Biochemist: The target is a DUF2203 domain-containing protein from Pseudobdellovibrionaceae: MHSFVHIEDRKIFSLAEAQRILPIIQKITEKAQKETQVLVQQLELIQQVDAQRSKVLEIRIDEIMNQWRGQISRLGGIPQGVWVVDFDHGNGLYCWKYPEMNIYCEHGYQDGFTGRRYLKTPTA

The starting minibinder is: MPELTPEQQRRVQARLNWRFVVFIAEKELGLRPPTYREFLALARELGLEDQPMDRADALAVVALYKAAQ

The predicted pose of the binder on its target:
């Protein structure tokens, strides 16, 4: 039994479709990455001396990450990790990681990020 | 805005990986979340401390955490 029903109506992307929305994905991810980077740096400065402020920073980081995951999901992407987005193409997942300029990689449904490989050049 | 050094980037990545693991442990599985120190020990064991961590990676860390309780 799954923790909740994992029957998802995922959008299936062609490479062209994923590339088309990638600029939007890049902008929202860049914003989240920059905001959380600042907060993590603040957290590291104070964590040993101010537990109450550390908790506030952790909560804020969590809020930004949750918002990012929701934004990626609403666009049809799969927010796999920080800052990794997958796009289901029917036979596996296109895989993008901030700050990559394009979608260069894919992996099988069971391979995960570390198993990703460069997209093959199609033969004419 | 000054660019982070590679070491600063790895530290930021490790912290954000920790918050992701906390999210999985607490909100999805109802477990008491690991502290940062606990996270680091488990993630190092799996070689996942400061690399991008996908959901399967986070679940592996949480599984080790749960087993250690």
């Amino acid at each position: 039994m799954h923790s909740f029903v994992h029957i998802e109506d995922r959008k299936i992307f062609s490479l062209a479709e994923a590339q088309r929305i990638l600029p939007i994905i890049q902008k929202i991810t860049e914003k989240a990455q920059k905001e959380t980077q600042v907060l993590v740096q603040q957290l590291e400065l104070i964590q040993q001396v101010d537990a109450q402020r550390s908790k506030v920073l952790e909560i804020r980081i969590d809020e930004i990450m949750n918002q990012w995951r929701g934004q990626i999901s609403r666009l049809g992407g799969i927010p796999q990790g920080v800052w990794v987005v997958d796009f289901d193409h029917g036979n596996g997942l296109y895989c993008w990681k901030y700050p990559e300029m394009n979608i260069y990689c894919e992996h099988g449904y069971q391979d995960g990020f570390t198993g990703r490989r460069y997209l093959k050049t199609p033969t004419a | 805005m000054p660019e982070l050094t590679p070491e600063q980037q790895r530290r930021v990545q490790a912290r954000l990986n920790w918050r992701f693991v906390v999210f999985i442990a607490e909100k999805e599985l109802g477990l008491r979340p690991p502290t940062y120190r606990e996270f680091l020990a488990l993630a190092r064991e799996l070689g996942l401390e400061d690399q991008p961590m996908d959901r399967a990676d986070a679940l592996a860390v949480v599984a080790l955490y749960k087993a250690a309780q």

Structural biologist: The structures and binding outcomes here are all computed, not measured.

Biochemist: Will the target be bound less tightly after the binder replacements R19D and R55E?

Structural biologist: Yes, far less tightly, by prediction, so the starting design remains our baseline. Binder Arg19, in the first helix, forms salt bridges with target Glu58 and Asp62, while binder Arg55 makes a backbone hydrogen bond to target Gln80. The variant cannot be placed reliably. Charge repulsion at position 19 is plausible, but the replacements aren't separated.

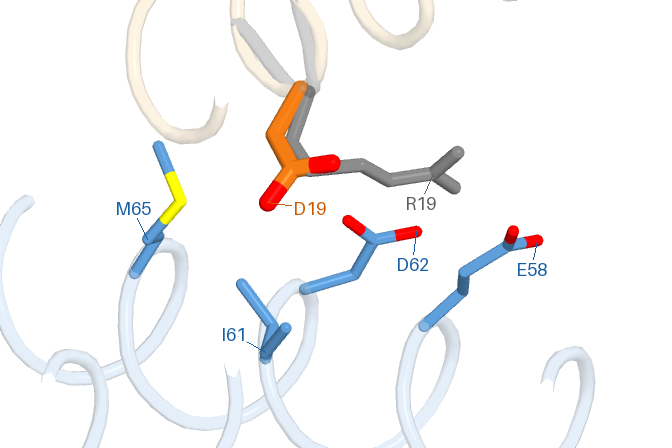
R19D overlaid on the earlier pose, old side chain gray and new orange, with target Glu58, Ile61, Asp62 and Met65 blue. In every panel, a dashed line is a polar contact in that particular model; a bond that most other predictions lack is treated as absent in the text.

Biochemist: How would you describe the impact of V12L with R55K?

Structural biologist: Negligible in the predictions, so neither is kept. Binder Leu12 rests against target Gln37 and Val40 as valine did, suggesting that either aliphatic side chain fits. Binder Lys55 only grazes target Gln80, but a backbone hydrogen bond appears between binder Met53 and target Gly81.

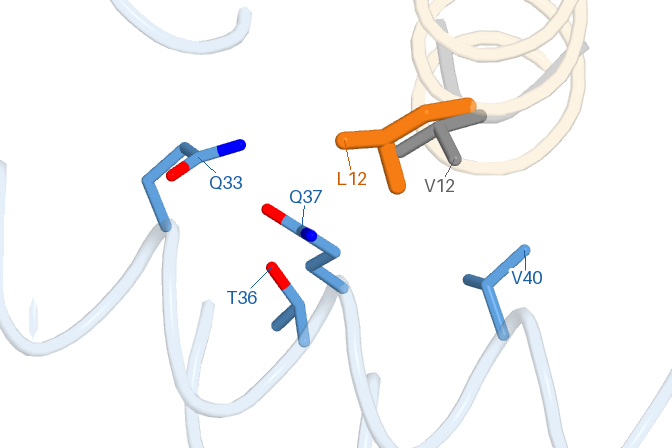
V12L beside target Gln37 and Val40.

Biochemist: Is L4Y with R15K an upgrade?

Structural biologist: No, more of a predicted sidegrade, and the baseline stays. Binder Tyr4 adds a hydrogen bond to target Gln41. Binder Lys15 retains arginine's contacts with target Val40 and Gln47, but loses Leu43 and the Glu44 salt bridge. The effects may cancel, or both may be small.

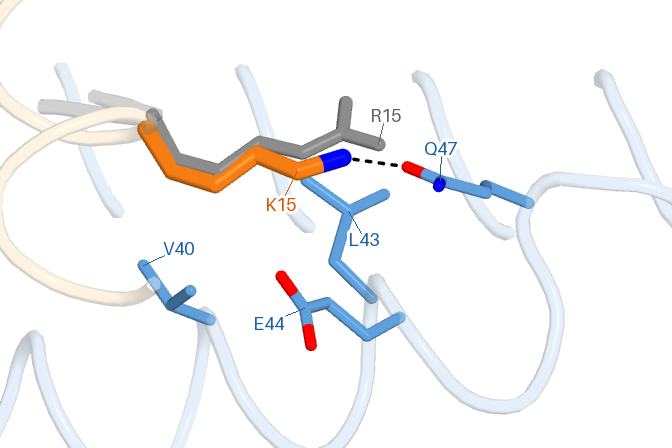
R15K with target Val40, Leu43, Glu44 and Gln47.

Biochemist: Does the F23L variant gain or lose affinity?

Structural biologist: Neither; predicted affinity is conserved, and phenylalanine stays. Binder Phe23 lies against target Arg69, whereas leucine only brushes it and Asn66, so close aromatic packing seems dispensable.

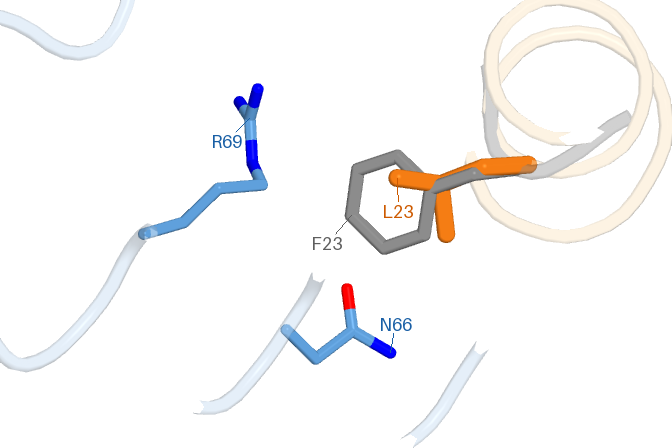
F23L near target Asn66 and Arg69.

Biochemist: Will L4I with L16Y loosen binding?

Structural biologist: Yes, modelled binding is weaker, and both are dropped. Binder Leu16 sits among target Thr36, Val40, Val82 and Trp83. Tyrosine keeps those neighbours and adds hydrogen bonds, but may be too bulky or polar for this largely hydrophobic patch. Binder Ile4 also loses most of its contact with target Gln37, so either replacement could be responsible.

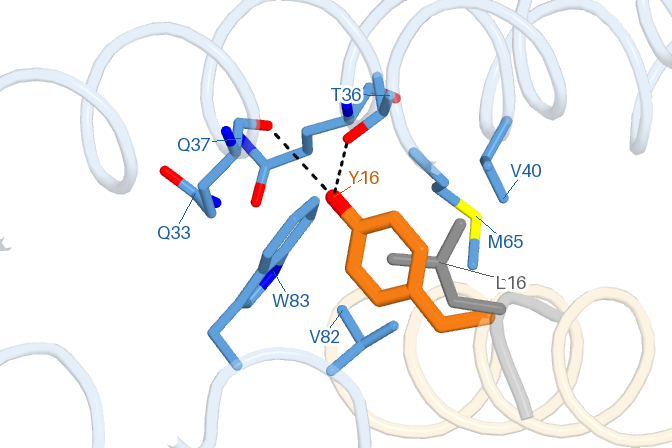
L16Y among target Thr36, Val40, Val82 and Trp83.

Biochemist: What impact does L4T have?

Structural biologist: Next to none is predicted, so the baseline stands. In this binder loop, threonine leans on target Gln37 just as leucine does, suggesting that a smaller side chain suffices.

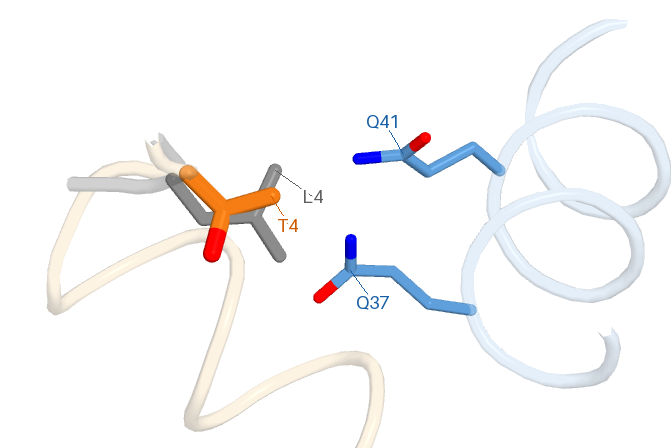
L4T beside target Gln37 and Gln41.

Biochemist: Is R19E an upgrade?

Structural biologist: No, a large predicted downgrade, and it is discarded. No reliable binding arrangement emerges. This time binder Arg19 alone is replaced, and the likely explanation is that glutamate forfeits its salt bridges and repels target Glu58 and Asp62.

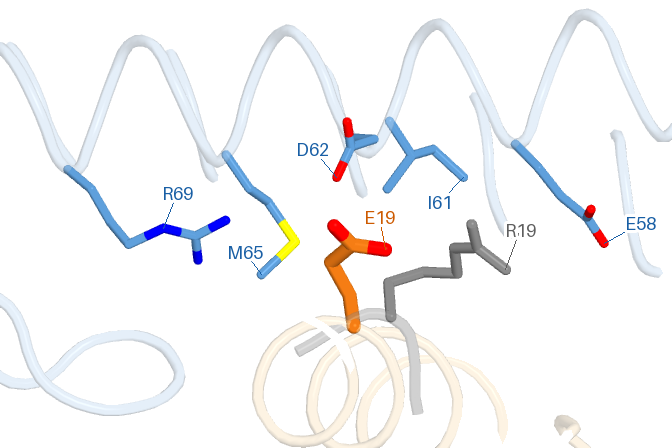
R19E with target Glu58, Ile61, Asp62 and Met65.

Biochemist: Explain whether L4H gains or loses affinity against the baseline.

Structural biologist: Computed affinity holds level, so leucine remains. Binder His4 keeps the contact with target Gln37 and hydrogen-bonds to it and Gln41. Such bonds may merely replace ones made with water.

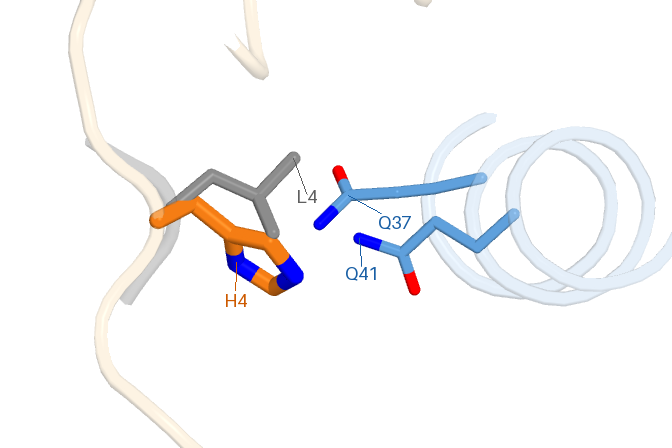
L4H near target Gln37 and Gln41.

Biochemist: Will the target be held less tightly after R11W?

Structural biologist: Yes, less tightly in the prediction, so arginine stays. Binder Arg11 forms a salt bridge with target Glu44. Tryptophan lies against target Gln41 and Glu44, but that contact apparently cannot repay the lost charge pairing.

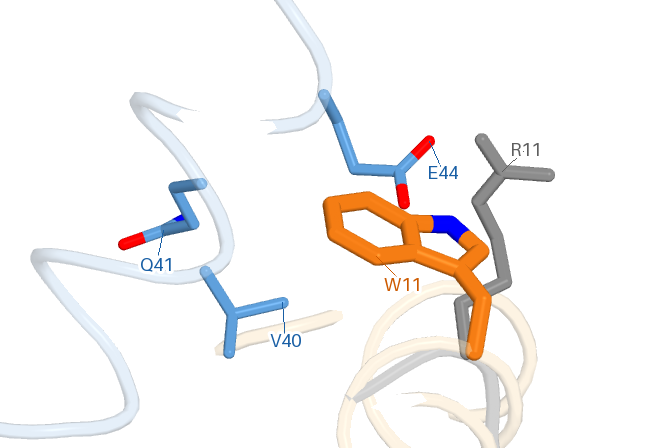
R11W with target Val40, Gln41 and Glu44.

Biochemist: How would you describe the impact of R19Q with P52R?

Structural biologist: Strongly negative, by prediction, and neither is kept. The variant has no dependable placement. Neutral glutamine cannot reproduce binder Arg19's salt bridges, and replacing binder Pro52, which rests on target Lys97 and Phe113, could put like charges together or reshape the loop. Either could contribute.

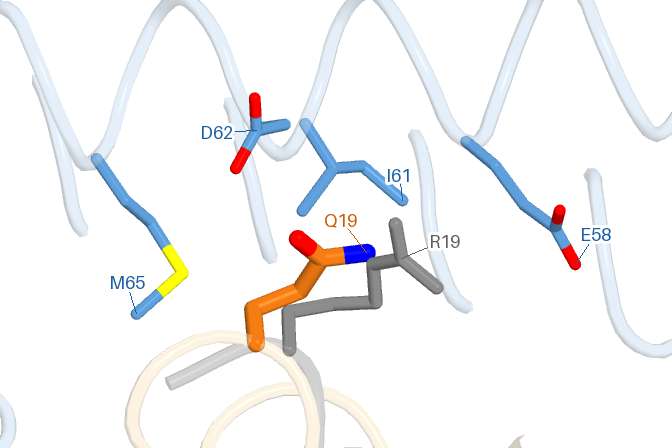
R19Q with target Glu58, Ile61, Asp62 and Met65.

Biochemist: Is A25F an upgrade?

Structural biologist: Yes, a predicted upgrade, and it joins the baseline. Neither alanine nor phenylalanine at this first-helix position touches the target consistently. Elsewhere, a backbone hydrogen bond from binder Met53 to target Gly81 replaces that from binder Arg55 to target Gln80. The contacts don't explain the gain.

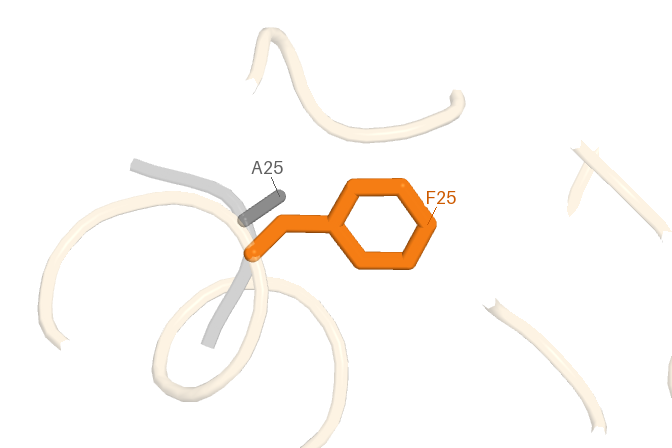
A25F, with no target residue close enough to draw.

Biochemist: Does F23D gain or lose affinity against this baseline?

Structural biologist: It loses a great deal of predicted affinity and is dropped. Aspartate might seem a natural partner for target Arg69, yet it scarcely reaches the residue that binder Phe23 lay against. Leucine was tolerated with similarly little contact, so I suspect aspartate's charge or its poor fit in a helix.

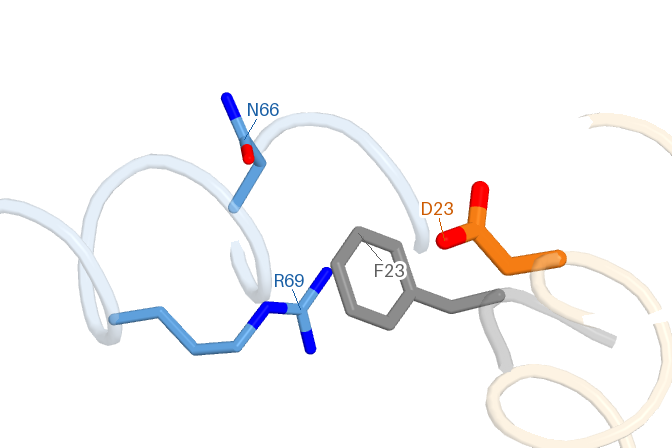
F23D near target Asn66 and Arg69.

Biochemist: Will D57M weaken binding?

Structural biologist: No, expected binding is about equally tight, and aspartate stays. Binder Asp57, in the third helix, has no consistent target partner, while methionine reaches target Phe113. Other contacts come and go, with no evident net benefit.

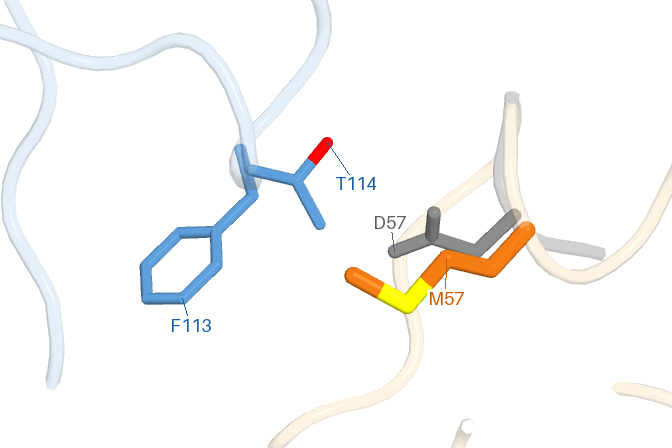
D57M beside target Phe113 and Thr114.

Biochemist: What is the impact of L16G?

Structural biologist: Negative, the predictions say, so leucine is retained. Glycine gives up binder Leu16's hydrophobic packing and only skims target Met65 and Val82. Binder Arg11 also loses its salt bridge. An unfilled patch and a more flexible helix are both plausible causes.

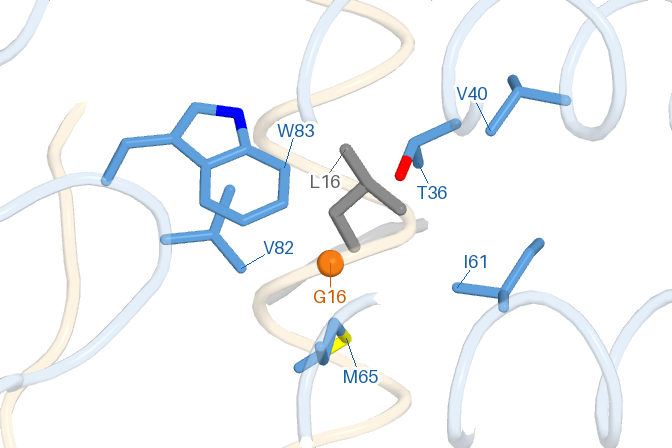
L16G among target Thr36, Val40, Met65, Val82 and Trp83.

Biochemist: Would you call Q13I an upgrade?

Structural biologist: No, a modelled sidegrade, and it isn't adopted. Binder Gln13 hydrogen-bonds to the backbone of target Val82, while isoleucine makes no lasting target contact. That bond appears to contribute little.

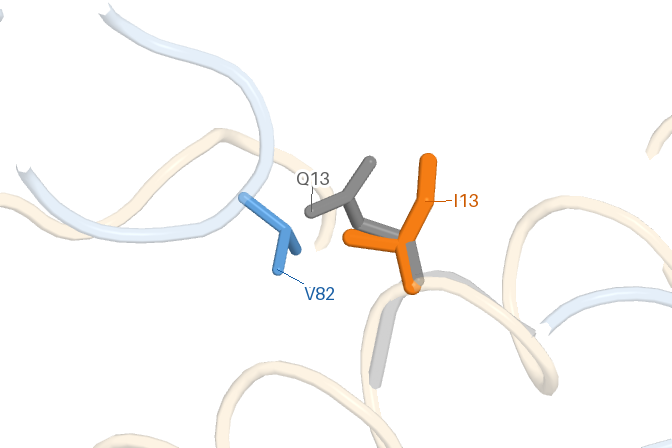
Q13I near target Val82.

Biochemist: Explain whether R15Y gains or loses affinity.

Structural biologist: It gains predicted affinity and is carried forward. Binder Tyr15 gives up arginine's salt bridge to target Glu44 and hydrogen bond to Gln47. It still lies against target Val40 and Leu43, adds Ile61 and hydrogen-bonds to Glu58. The ring probably suits this hydrophobic surface, with its hydroxyl meeting the acidic edge.

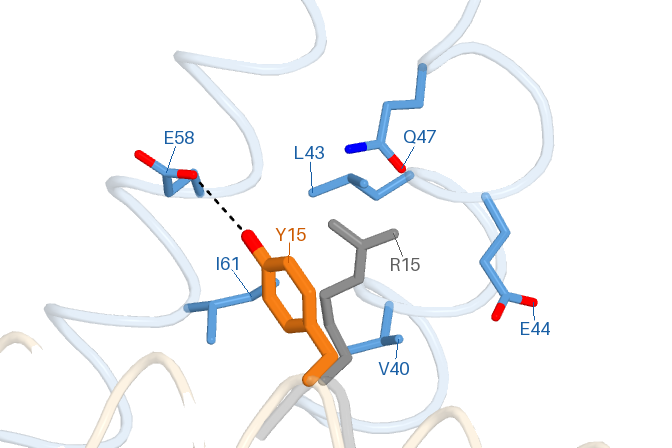
R15Y with target Val40, Leu43, Glu44, Glu58 and Ile61.

Biochemist: Will the target be bound less tightly after D54Y with A67R?

Structural biologist: No, more tightly, by prediction, and both are kept. In the binder's loop, Tyr54 retains aspartate's packing against target Gln80, Gly112 and Phe113 and adds Val84 and His107. It hydrogen-bonds to target Arg116 instead of the Phe113 backbone. Binder position 67 has no regular target contact before or after. The tyrosine's broader packing is a plausible explanation, but no variant isolates it.

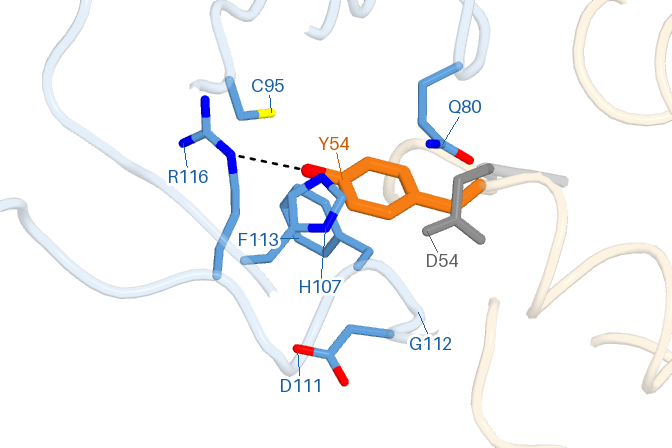
D54Y among target Gln80, His107, Gly112, Phe113 and Arg116.

Biochemist: Which design is best overall?

Structural biologist: The one carrying R15Y, A25F, D54Y and A67R, predicted to be far better than the start: MPELTPEQQRRVQAYLNWRFVVFIFEKELGLRPPTYREFLALARELGLEDQPMYRADALAVVALYKRAQ

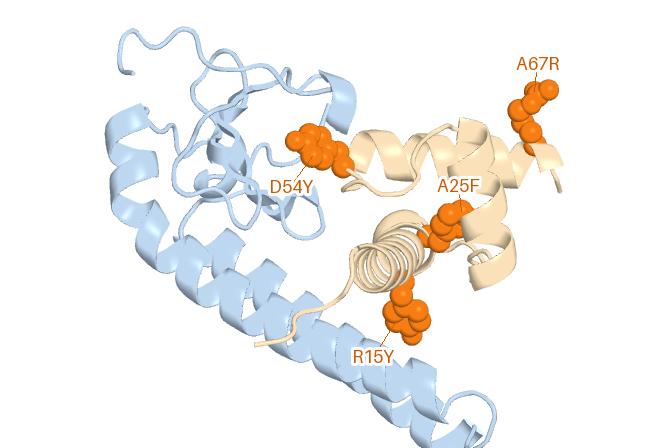
The final complex, target pale blue and binder pale orange, with side chains that differ from the start as orange spheres.

Biochemist: What does this target want from a binder?

Structural biologist: Along the binder's first helix, the predictions favor Arg19 facing target Glu58 and Asp62, and Arg11 facing target Glu44. They favor a medium hydrophobic side chain like binder Leu16 against target Val82 and Trp83, and binder Tyr15 across target Val40, Leu43 and Ile61. Binder position 23 accepts phenylalanine or leucine.

In the binder's loop, Pro52 and Tyr54 cover the surface around target Phe113, though Tyr54 is supported only together with Arg67. Binder Phe25 is favored for reasons that remain unclear, while positions 4, 12, 13 and 57 tolerate some variation.

The predictions argue against acidic residues at binder positions 19 and 23, tryptophan at 11, and glycine or possibly tyrosine at 16. Extra hydrogen bonds alone don't ensure better predicted binding.